The target is a CheY-like chemotaxis protein from Sphingomonadaceae.

Target sequence: MAFFQDETGFPPGYTILLVEDDPLVARVASDQLESIGCTVAHIAASAEAAIRWIDADGDVDMVFSDIVMPGMNGVALATYLAERRPEISVLLTTGYGSSLLQEQARQFQVIGKPWQSADVALAIGGMAGKPVMQQPVLRA

Starting minibinder sequence: MSIKEKTIEAAKRFKKLAEKYGKESYFDFLKRQVEKIKKAKTDDEFEQIYYTIEFVKNYIEEND

Predicted structure:
């Protein structure tokens, strides 16, 4: 049986590092991301843990991070990655918290909670510099 | 109603949801959010907590 899927707006096997300090929120987010065909390659409970994973040869298409976390916030993480690993896309999410953090985050893609998996798919499809693929849609 | 009051009400609604399902992970999540509410000082902090509670609640109600 030939296997064909409708495209969700990004390549199959799109890999994500999920950064989320609350384990239940992380599970909910993982389930939703996987429902649209993404692979959650790793979950980091802090920005510092995410940086350690990336610096230890971690590789993903995108980092999806909450902005508000204990310790280093998601904007600081995104800024670090933009300097050191600019090929990795960053998507930030927030519960409509700090206006100051949202202002500092405006150079990055941000989606609000509650988000749906379709919001993530749209954000991924809209990001510039899909770095290794010149075709944003894979043939079935 | 203030965002602090909305957040407290969201936590109260989540408590009823957790009681309905009886899952320890839901009560653990609620406990973590209540601790954040106790420490919060700004409207932005309360908004973050509010929408985090709503994010999880909406998922549970859609996928129960």
């Amino acid at each position: 049986m030939a296997f064909f899927q409708d495209e969700t707006g990004f390549p199959p096997g799109y890999t994500i590092l999920l950064v989320e300090d609350d384990p239940l929120v992380a599970r909910v987010a993982s389930d939703q991301l996987e429902s649209i065909g993404c692979t959650v390659a790793h979950i980091a409970a802090s920005a510092e843990a995410a940086i350690r994973w990336i610096d230890a040869d971690g590789d993903v298409d995108m980092v999806f991070s909450d902005i508000v976390m204990p310790g280093m916030n998601g904007v600081a993480l995104a800024t670090y990655l933009a300097e050191r690993r600019p090929e990795i896309s960053v998507l930030l999410t927030t519960g409509y918290g700090s206006s100051l953090l949202q202002e500092q985050a405006r150079q990055f893609q941000v989606i609000g909670k509650p988000w749906q998996s379709a919001d993530v798919a749209l954000a991924i499809g809209g990001m510039a510099g899909k770095p290794v693929m010149q075709q944003p849609v894979l043939r079935a | 109603m203030s965002i602090k009051e909305k957040t407290i009400e969201a936590a109260k609604r989540f408590k009823k949801l957790a009681e309905k399902y009886g899952k320890e992970s839901y009560f653990d999540f609620l406990k973590r959010q209540v601790e954040k509410i106790k420490k919060a000082k700004t409207d932005d902090e309360f908004e973050q907590i509010y929408y985090t509670i709503e994010f999880v609640k909406n998922y549970i109600e859609e996928n129960d």

All structures and binding outcomes here were computed, and none was measured in an experiment.

## Step 1: Tyr26Met

In the starting design, our first reference, binder Tyr26 on helix 2 rested against target Leu24. All told, the Tyr26Met variant was predicted to bind about as well, and the reference stayed. Methionine only grazed Leu24, suggesting that close contact there contributed little.

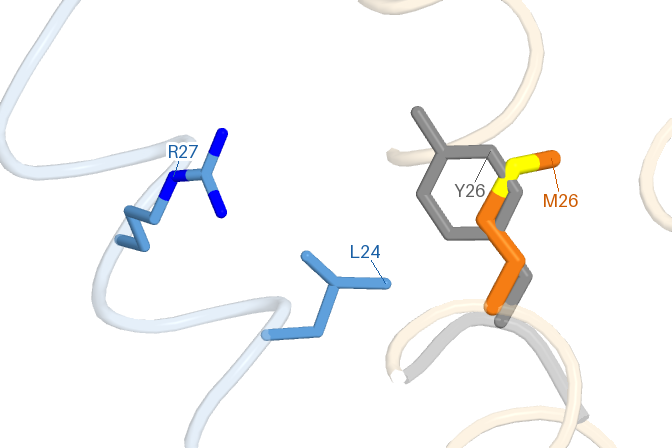
Tyr26Met with target Leu24 and Arg27, showing the old side chain in gray, the new one in orange and target residues in blue. These views use one predicted model apiece and draw its polar contacts as dashes; the discussion ignores those that don't recur across predictions.

## Step 2: Arg32Ile

Binder Arg32, also on helix 2, formed a salt bridge with target Asp22 and lay against Pro23. The computed result for Arg32Ile was much weaker binding, and the swap was dropped. The variant could not be placed reliably on the target. Isoleucine cannot pair with a carboxylate, so the missing salt bridge was a likely cause.

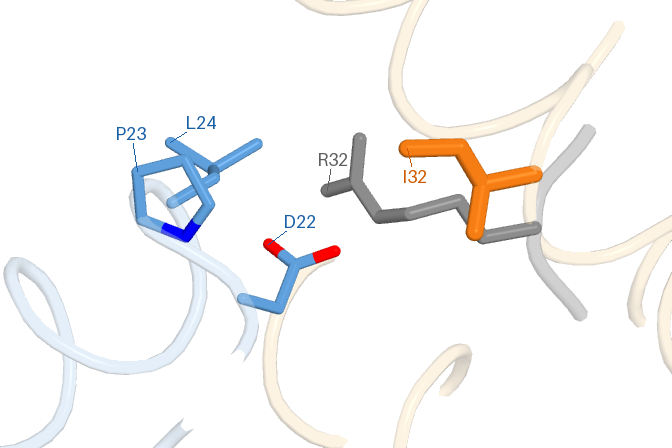
Arg32Ile with target Asp22, Pro23 and Leu24.

## Step 3: Tyr26His + Phe29Tyr

Binder Tyr26 touched target Leu24, while Phe29, one helical turn along, covered target Asp22, Leu24 and Val25. The prediction flagged this pair as making little difference to affinity, and it was not kept. Histidine only brushed Leu24, but tyrosine retained the phenylalanine's partners, and binder Thr52 gained contact with target Val25. Keeping an aromatic ring at position 29 probably preserved the fit.

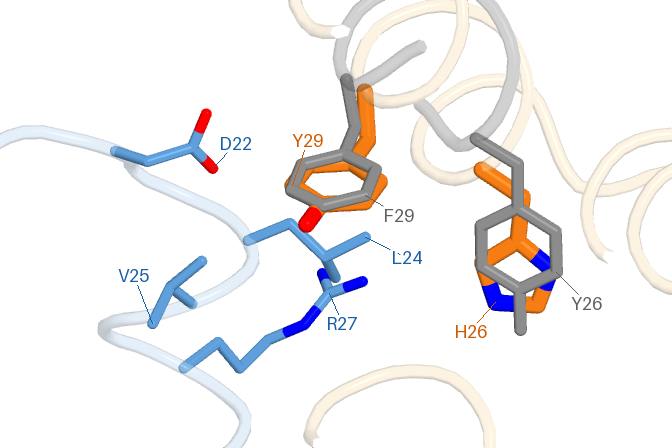
Tyr26His + Phe29Tyr with target Asp22, Leu24, Val25 and Arg27.

## Step 4: Arg32Gln + Tyr59His

Binder Arg32 paired with target Asp22. Tyr59, on binder helix 3, lay across target Val28, Asp31 and Gln32 and hydrogen-bonded to Asp31. Compared with the reference, the two swaps were predicted to reduce affinity sharply, and both were discarded. No dependable binding arrangement emerged. Glutamine removed a positive charge and histidine shortened the reach toward Asp31, but this step could not separate their effects.

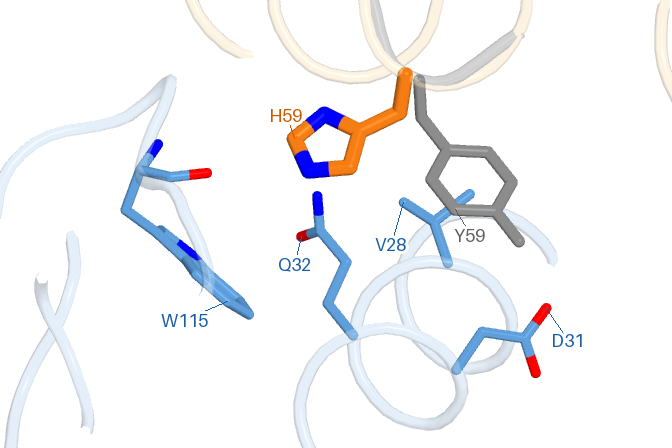
Tyr59His, with the variant laid onto the earlier design's pose, beside target Val28, Asp31, Gln32 and Trp115.

## Step 5: Arg32Ala

This swap trimmed binder Arg32, the partner of target Asp22 and Pro23, to a methyl group. Predicted binding trailed far behind that of the reference, so arginine stayed. Alanine scarcely reached Asp22, and a new contact between binder Glu47 and target Tyr96 did not compensate. With both a small and a bulky nonpolar residue faring badly, the lost charge and reach seemed a better explanation than crowding.

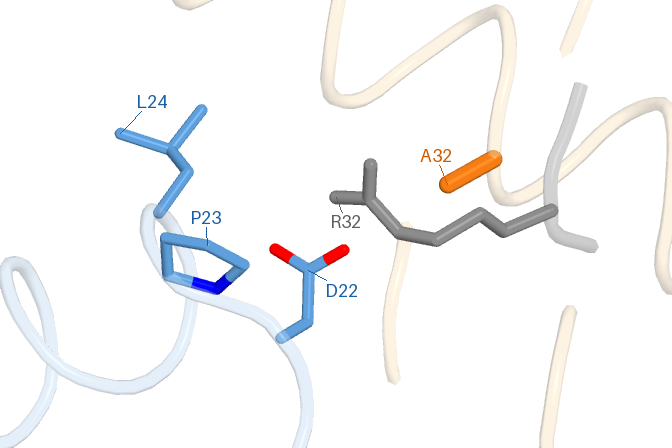
Arg32Ala with target Asp22, Pro23 and Leu24.

## Step 6: Phe29Asp

The ring of binder Phe29 sat against target Asp22, Leu24 and Val25. Following Phe29Asp, the target was expected to be bound far less well than by the reference, and the swap was rejected. The binder's placement was too uncertain to assign contacts. Aspartate presumably removed nonpolar cover from Leu24 and Val25 while bringing a negative charge near Asp22.

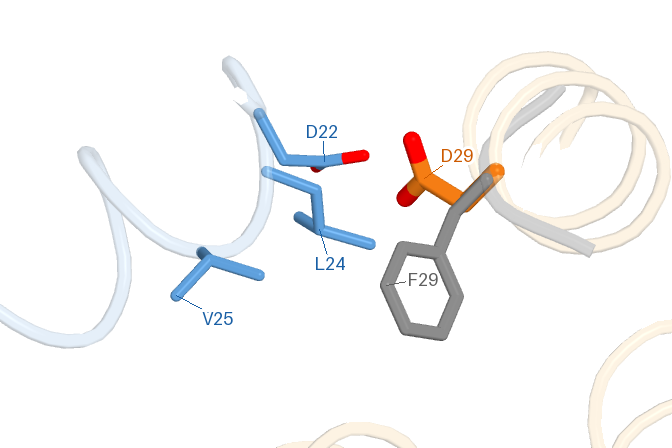
Phe29Asp, with the variant laid onto the earlier design's pose, beside target Asp22, Leu24 and Val25.

## Step 7: Glu47Gln + Glu54Met

On binder helix 3, Glu47 skimmed the target loop of Gly95, Tyr96 and Gly97, while Glu54 had no consistent partner. All told, the variant was predicted to bind more strongly, and it became the reference, carrying both swaps forward.

Gln47 lightly touched Tyr96 and Gly97, and Met54 found no lasting contact, so the contacts did not explain the gain. Removing two negative charges may have suited a site bearing several aspartates, but neither swap was tested alone.

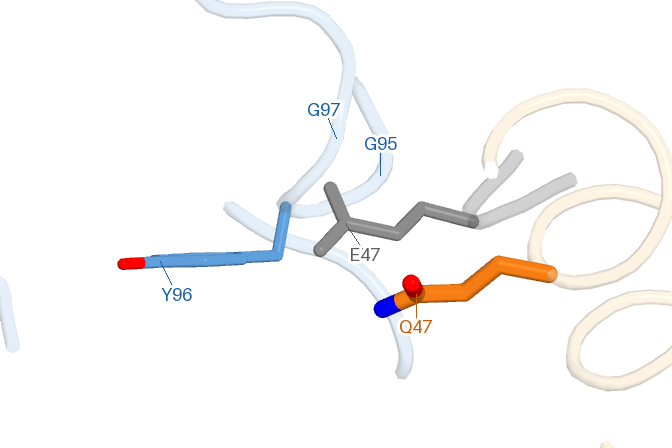
Glu47Gln with target Gly95, Tyr96 and Gly97.

## Step 8: Gln33Met

Binder Gln33, on helix 2, hydrogen-bonded to target Asp22. The computed result for Gln33Met was essentially unaltered binding, and the reference stood. Methionine only grazed Asp22, and binder Phe29 lost contact with target Val25. The hydrogen bond thus appeared dispensable, unlike the salt bridge to the same aspartate.

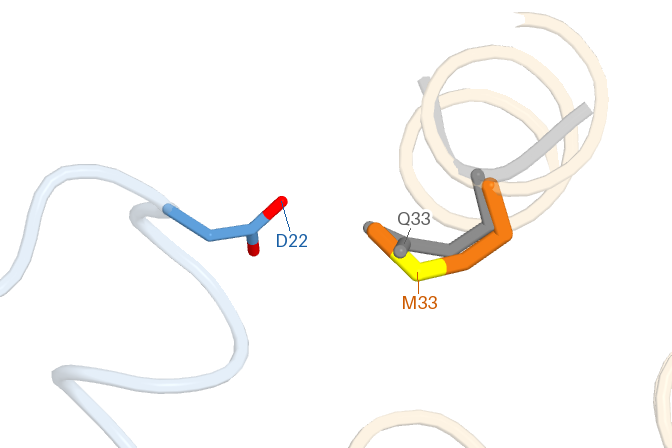
Gln33Met with target Asp22.

## Step 9: Tyr51Gly

In the reference, binder Tyr51 on helix 3 leaned against target Pro114. The prediction flagged Tyr51Gly as an affinity gain, and this variant became the new reference.

Glycine hardly touched target Lys113 and Pro114, but its neighbours engaged. Binder Gln48 met target Val68, binder Thr52 hydrogen-bonded to Lys113, and binder Met54 reached Pro114, although binder Val56 lost target Val28. Glycine usually costs a helix some stability, yet removing the bulky ring may have let this helix settle against the target's loops.

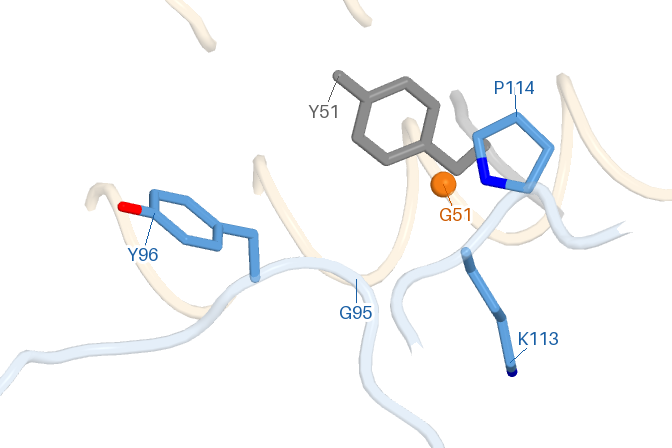
Tyr51Gly with target Gly95, Tyr96, Lys113 and Pro114.

## Step 10: Phe29Arg + Phe55Leu

Binder Phe29 covered target Asp22, Leu24 and Val25, and Phe55 on helix 3 filled a nonpolar patch of target Val25, Val28, Ala29, Pro114 and Trp115. Compared with the reference, the pair was predicted to reduce affinity greatly, and it was dropped.

Arg29 retained only Leu24, and Leu55 only Pro114 and Trp115. Binder Thr52 gained target Val25, but binder Arg32 now touched Asp22 without a salt bridge. Reduced nonpolar burial probably contributed, though the share of each swap remained unknown.

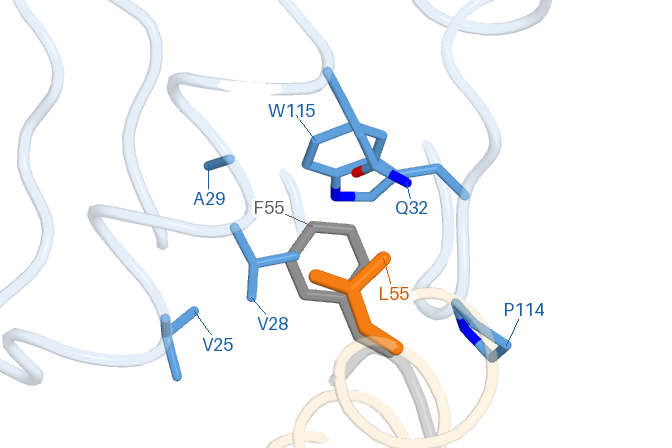
Phe55Leu with target Val25, Val28, Ala29, Gln32, Pro114 and Trp115.

## Step 11: Tyr26Arg + Gly51Tyr

Binder Tyr26 rested on target Leu24, and Gly51 lay just within reach of target Lys113 and Pro114. Modelled binding by the variant fell far short of that of the reference, and neither swap was kept.

Arg26 only brushed Leu24, while Tyr51 pressed against Lys113 and Pro114. Binder Val56 regained target Val28, but the binder's Gln48 and Thr52 lost their links to Val68 and Lys113, and its Lys36 lost a salt bridge to target Asp21. The restored ring apparently undid much of step 9, and arginine may have added to the cost.

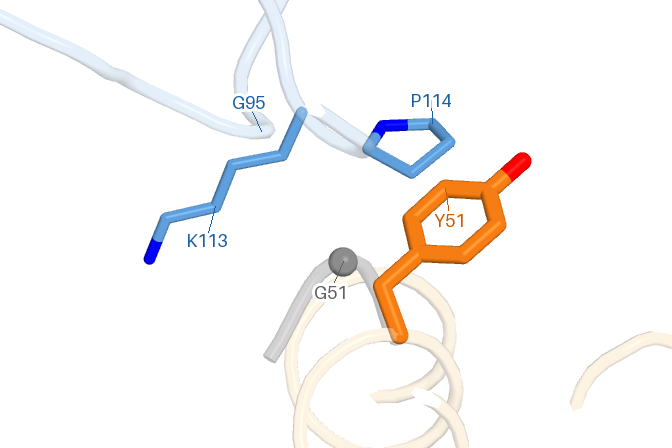
Gly51Tyr with target Gly95, Lys113 and Pro114.

## Step 12: Gly51Leu + Thr52Asp

Binder Gly51 skimmed target Lys113 and Pro114, and its neighbour Thr52 hydrogen-bonded to Lys113. Following these swaps, the target was expected to be bound less well, so the reference remained.

Leu51 contacted target Gly95 and Lys113. Asp52 touched target Val25 and formed a salt bridge with Lys113, but also sat near the negative charge of target Glu20. Binder Met54 and Phe55 lost Pro114, and binder Tyr59 lost target Gln32. Added bulk, charge repulsion or both may have outweighed the new salt bridge.

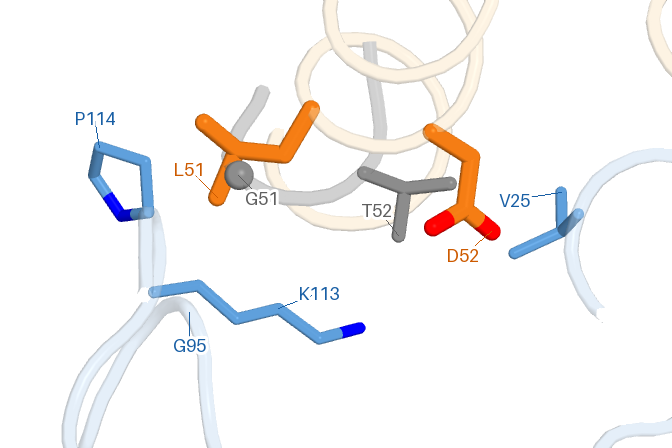
Gly51Leu + Thr52Asp with target Val25, Gly95, Lys113 and Pro114.

## Step 13: Gln48Val + Asn58Phe

On binder helix 3, Gln48 touched target Val68 and hydrogen-bonded to the backbone of target Gly95, while Asn58 grazed target Pro114. All told, the variant was predicted to bind much as the reference did, and it was not adopted.

Val48 kept the Val68 contact without the hydrogen bond, and Phe58 found no stable partner. Binder Asp44 and Val56 gained target Ser99 and Val28, respectively, while binder Thr52 lost its bond to Lys113. Either those hydrogen bonds mattered little or the new contacts offset their loss.

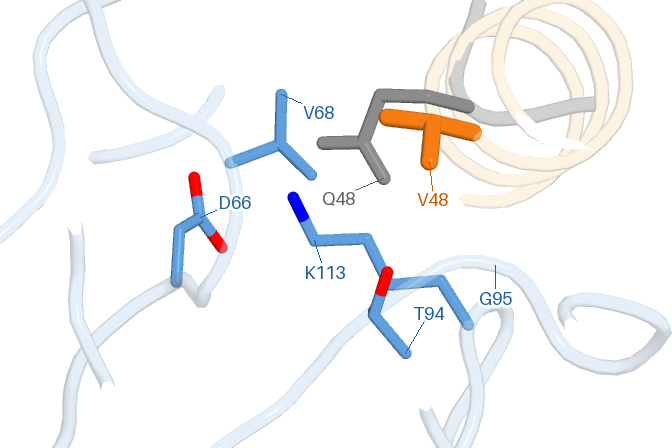
Gln48Val with target Asp66, Val68, Thr94, Gly95 and Lys113.

## Step 14: Tyr26Phe + Gly51Tyr

Binder Tyr26 lay on target Leu24, and Gly51 made only faint contact with target Lys113 and Pro114. The computed result for this pair was weaker binding, and it was set aside.

Phe26 held on to Leu24, and Tyr51 met target Gly95, Lys113 and Pro114. Binder Val56 regained Val28, but the binder's Thr52 lost its bond to Lys113, and its Met54 and Phe55 lost Pro114. Since position 26 kept its contact, bulk at 51 was the likelier cause, in line with step 9.

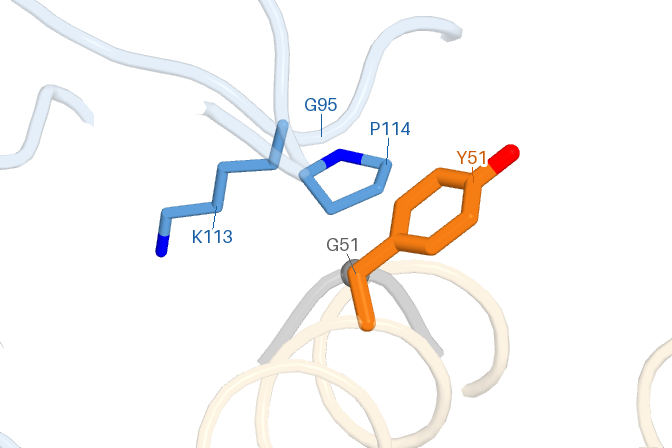
Gly51Tyr with target Gly95, Lys113 and Pro114.

## Step 15: Phe29Asn + Gln33Glu

Binder Phe29 spanned target Asp22, Leu24 and Val25, and binder Gln33 hydrogen-bonded to Asp22. The prediction flagged a large affinity loss, and the pair was rejected.

Asn29 hydrogen-bonded to Asp22 and touched Leu24 but no longer covered Val25, while Glu33 placed a negative charge beside Asp22. Binder Lys36 lost its salt bridge to target Asp21, although binder Gln48 gained a hydrogen bond to target Thr94. Repulsion and the missing ring were both plausible causes.

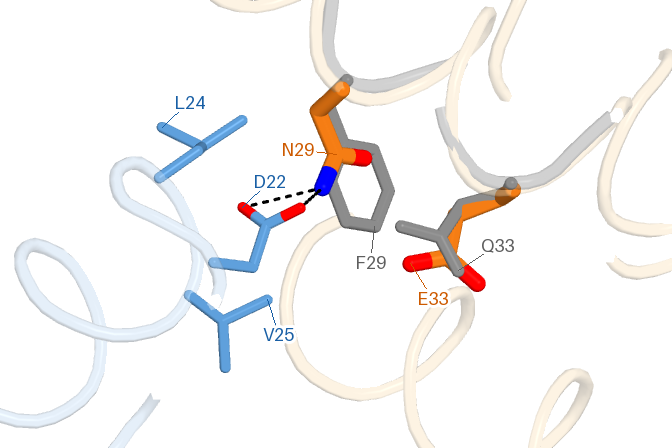
Phe29Asn + Gln33Glu with target Asp22, Leu24 and Val25.

## Step 16: Arg32Gln

Binder Arg32 still bridged to target Asp22 and rested against Pro23. Compared with the reference, Arg32Gln alone was predicted to reduce affinity steeply, and arginine was retained. Glutamine made only glancing contact with Asp22, suggesting that a neutral polar group could not replace the long, charged one. This swap might therefore have sufficed for the loss in step 4, leaving the effect of Tyr59His unresolved.

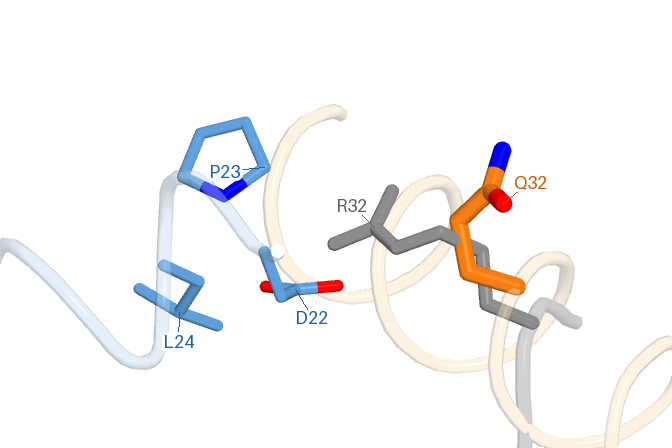
Arg32Gln with target Asp22, Pro23 and Leu24.

## The resulting design

The best design came from step 9 and carried Glu47Gln + Tyr51Gly + Glu54Met. It was predicted to bind far better than the starting design, with a confidently modelled interface.

Final sequence: MSIKEKTIEAAKRFKKLAEKYGKESYFDFLKRQVEKIKKAKTDDEFQQIYGTIMFVKNYIEEND

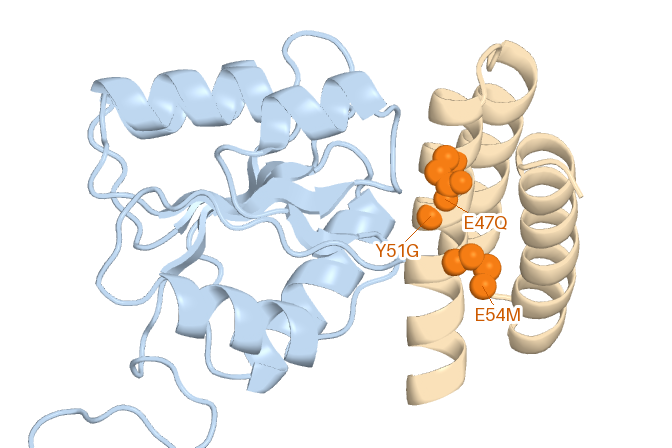
The whole final complex, with the target in pale blue, the binder in pale orange and side chains that differ from the start as orange spheres.

On binder helix 2, the predictions favored positive charge facing the target's acidic loop: Arg32 at Asp22 above all, accompanied by Lys36 at Asp21, which was never swapped. They also favored an aromatic ring, phenylalanine or tyrosine, at position 29 over target Leu24 and Val25. Positions 26 and 33 were more forgiving, and each accepted methionine.

On binder helix 3, the favored design kept Phe55, Val56 and Tyr59 against the target surface around Val25 and Val28, though none was varied alone. The predictions preferred glycine at 51, apparently leaving room for its neighbours to reach the target's loops, and neutral Gln47 and Met54, as a pair, over two glutamates.

The predictions disfavored uncharged replacements for Arg32, variants without a ring at 29, and bulky side chains at 51. They also went against variants that placed an acidic residue near target Glu20 or Asp22, even when a new salt bridge or hydrogen bond came with the change.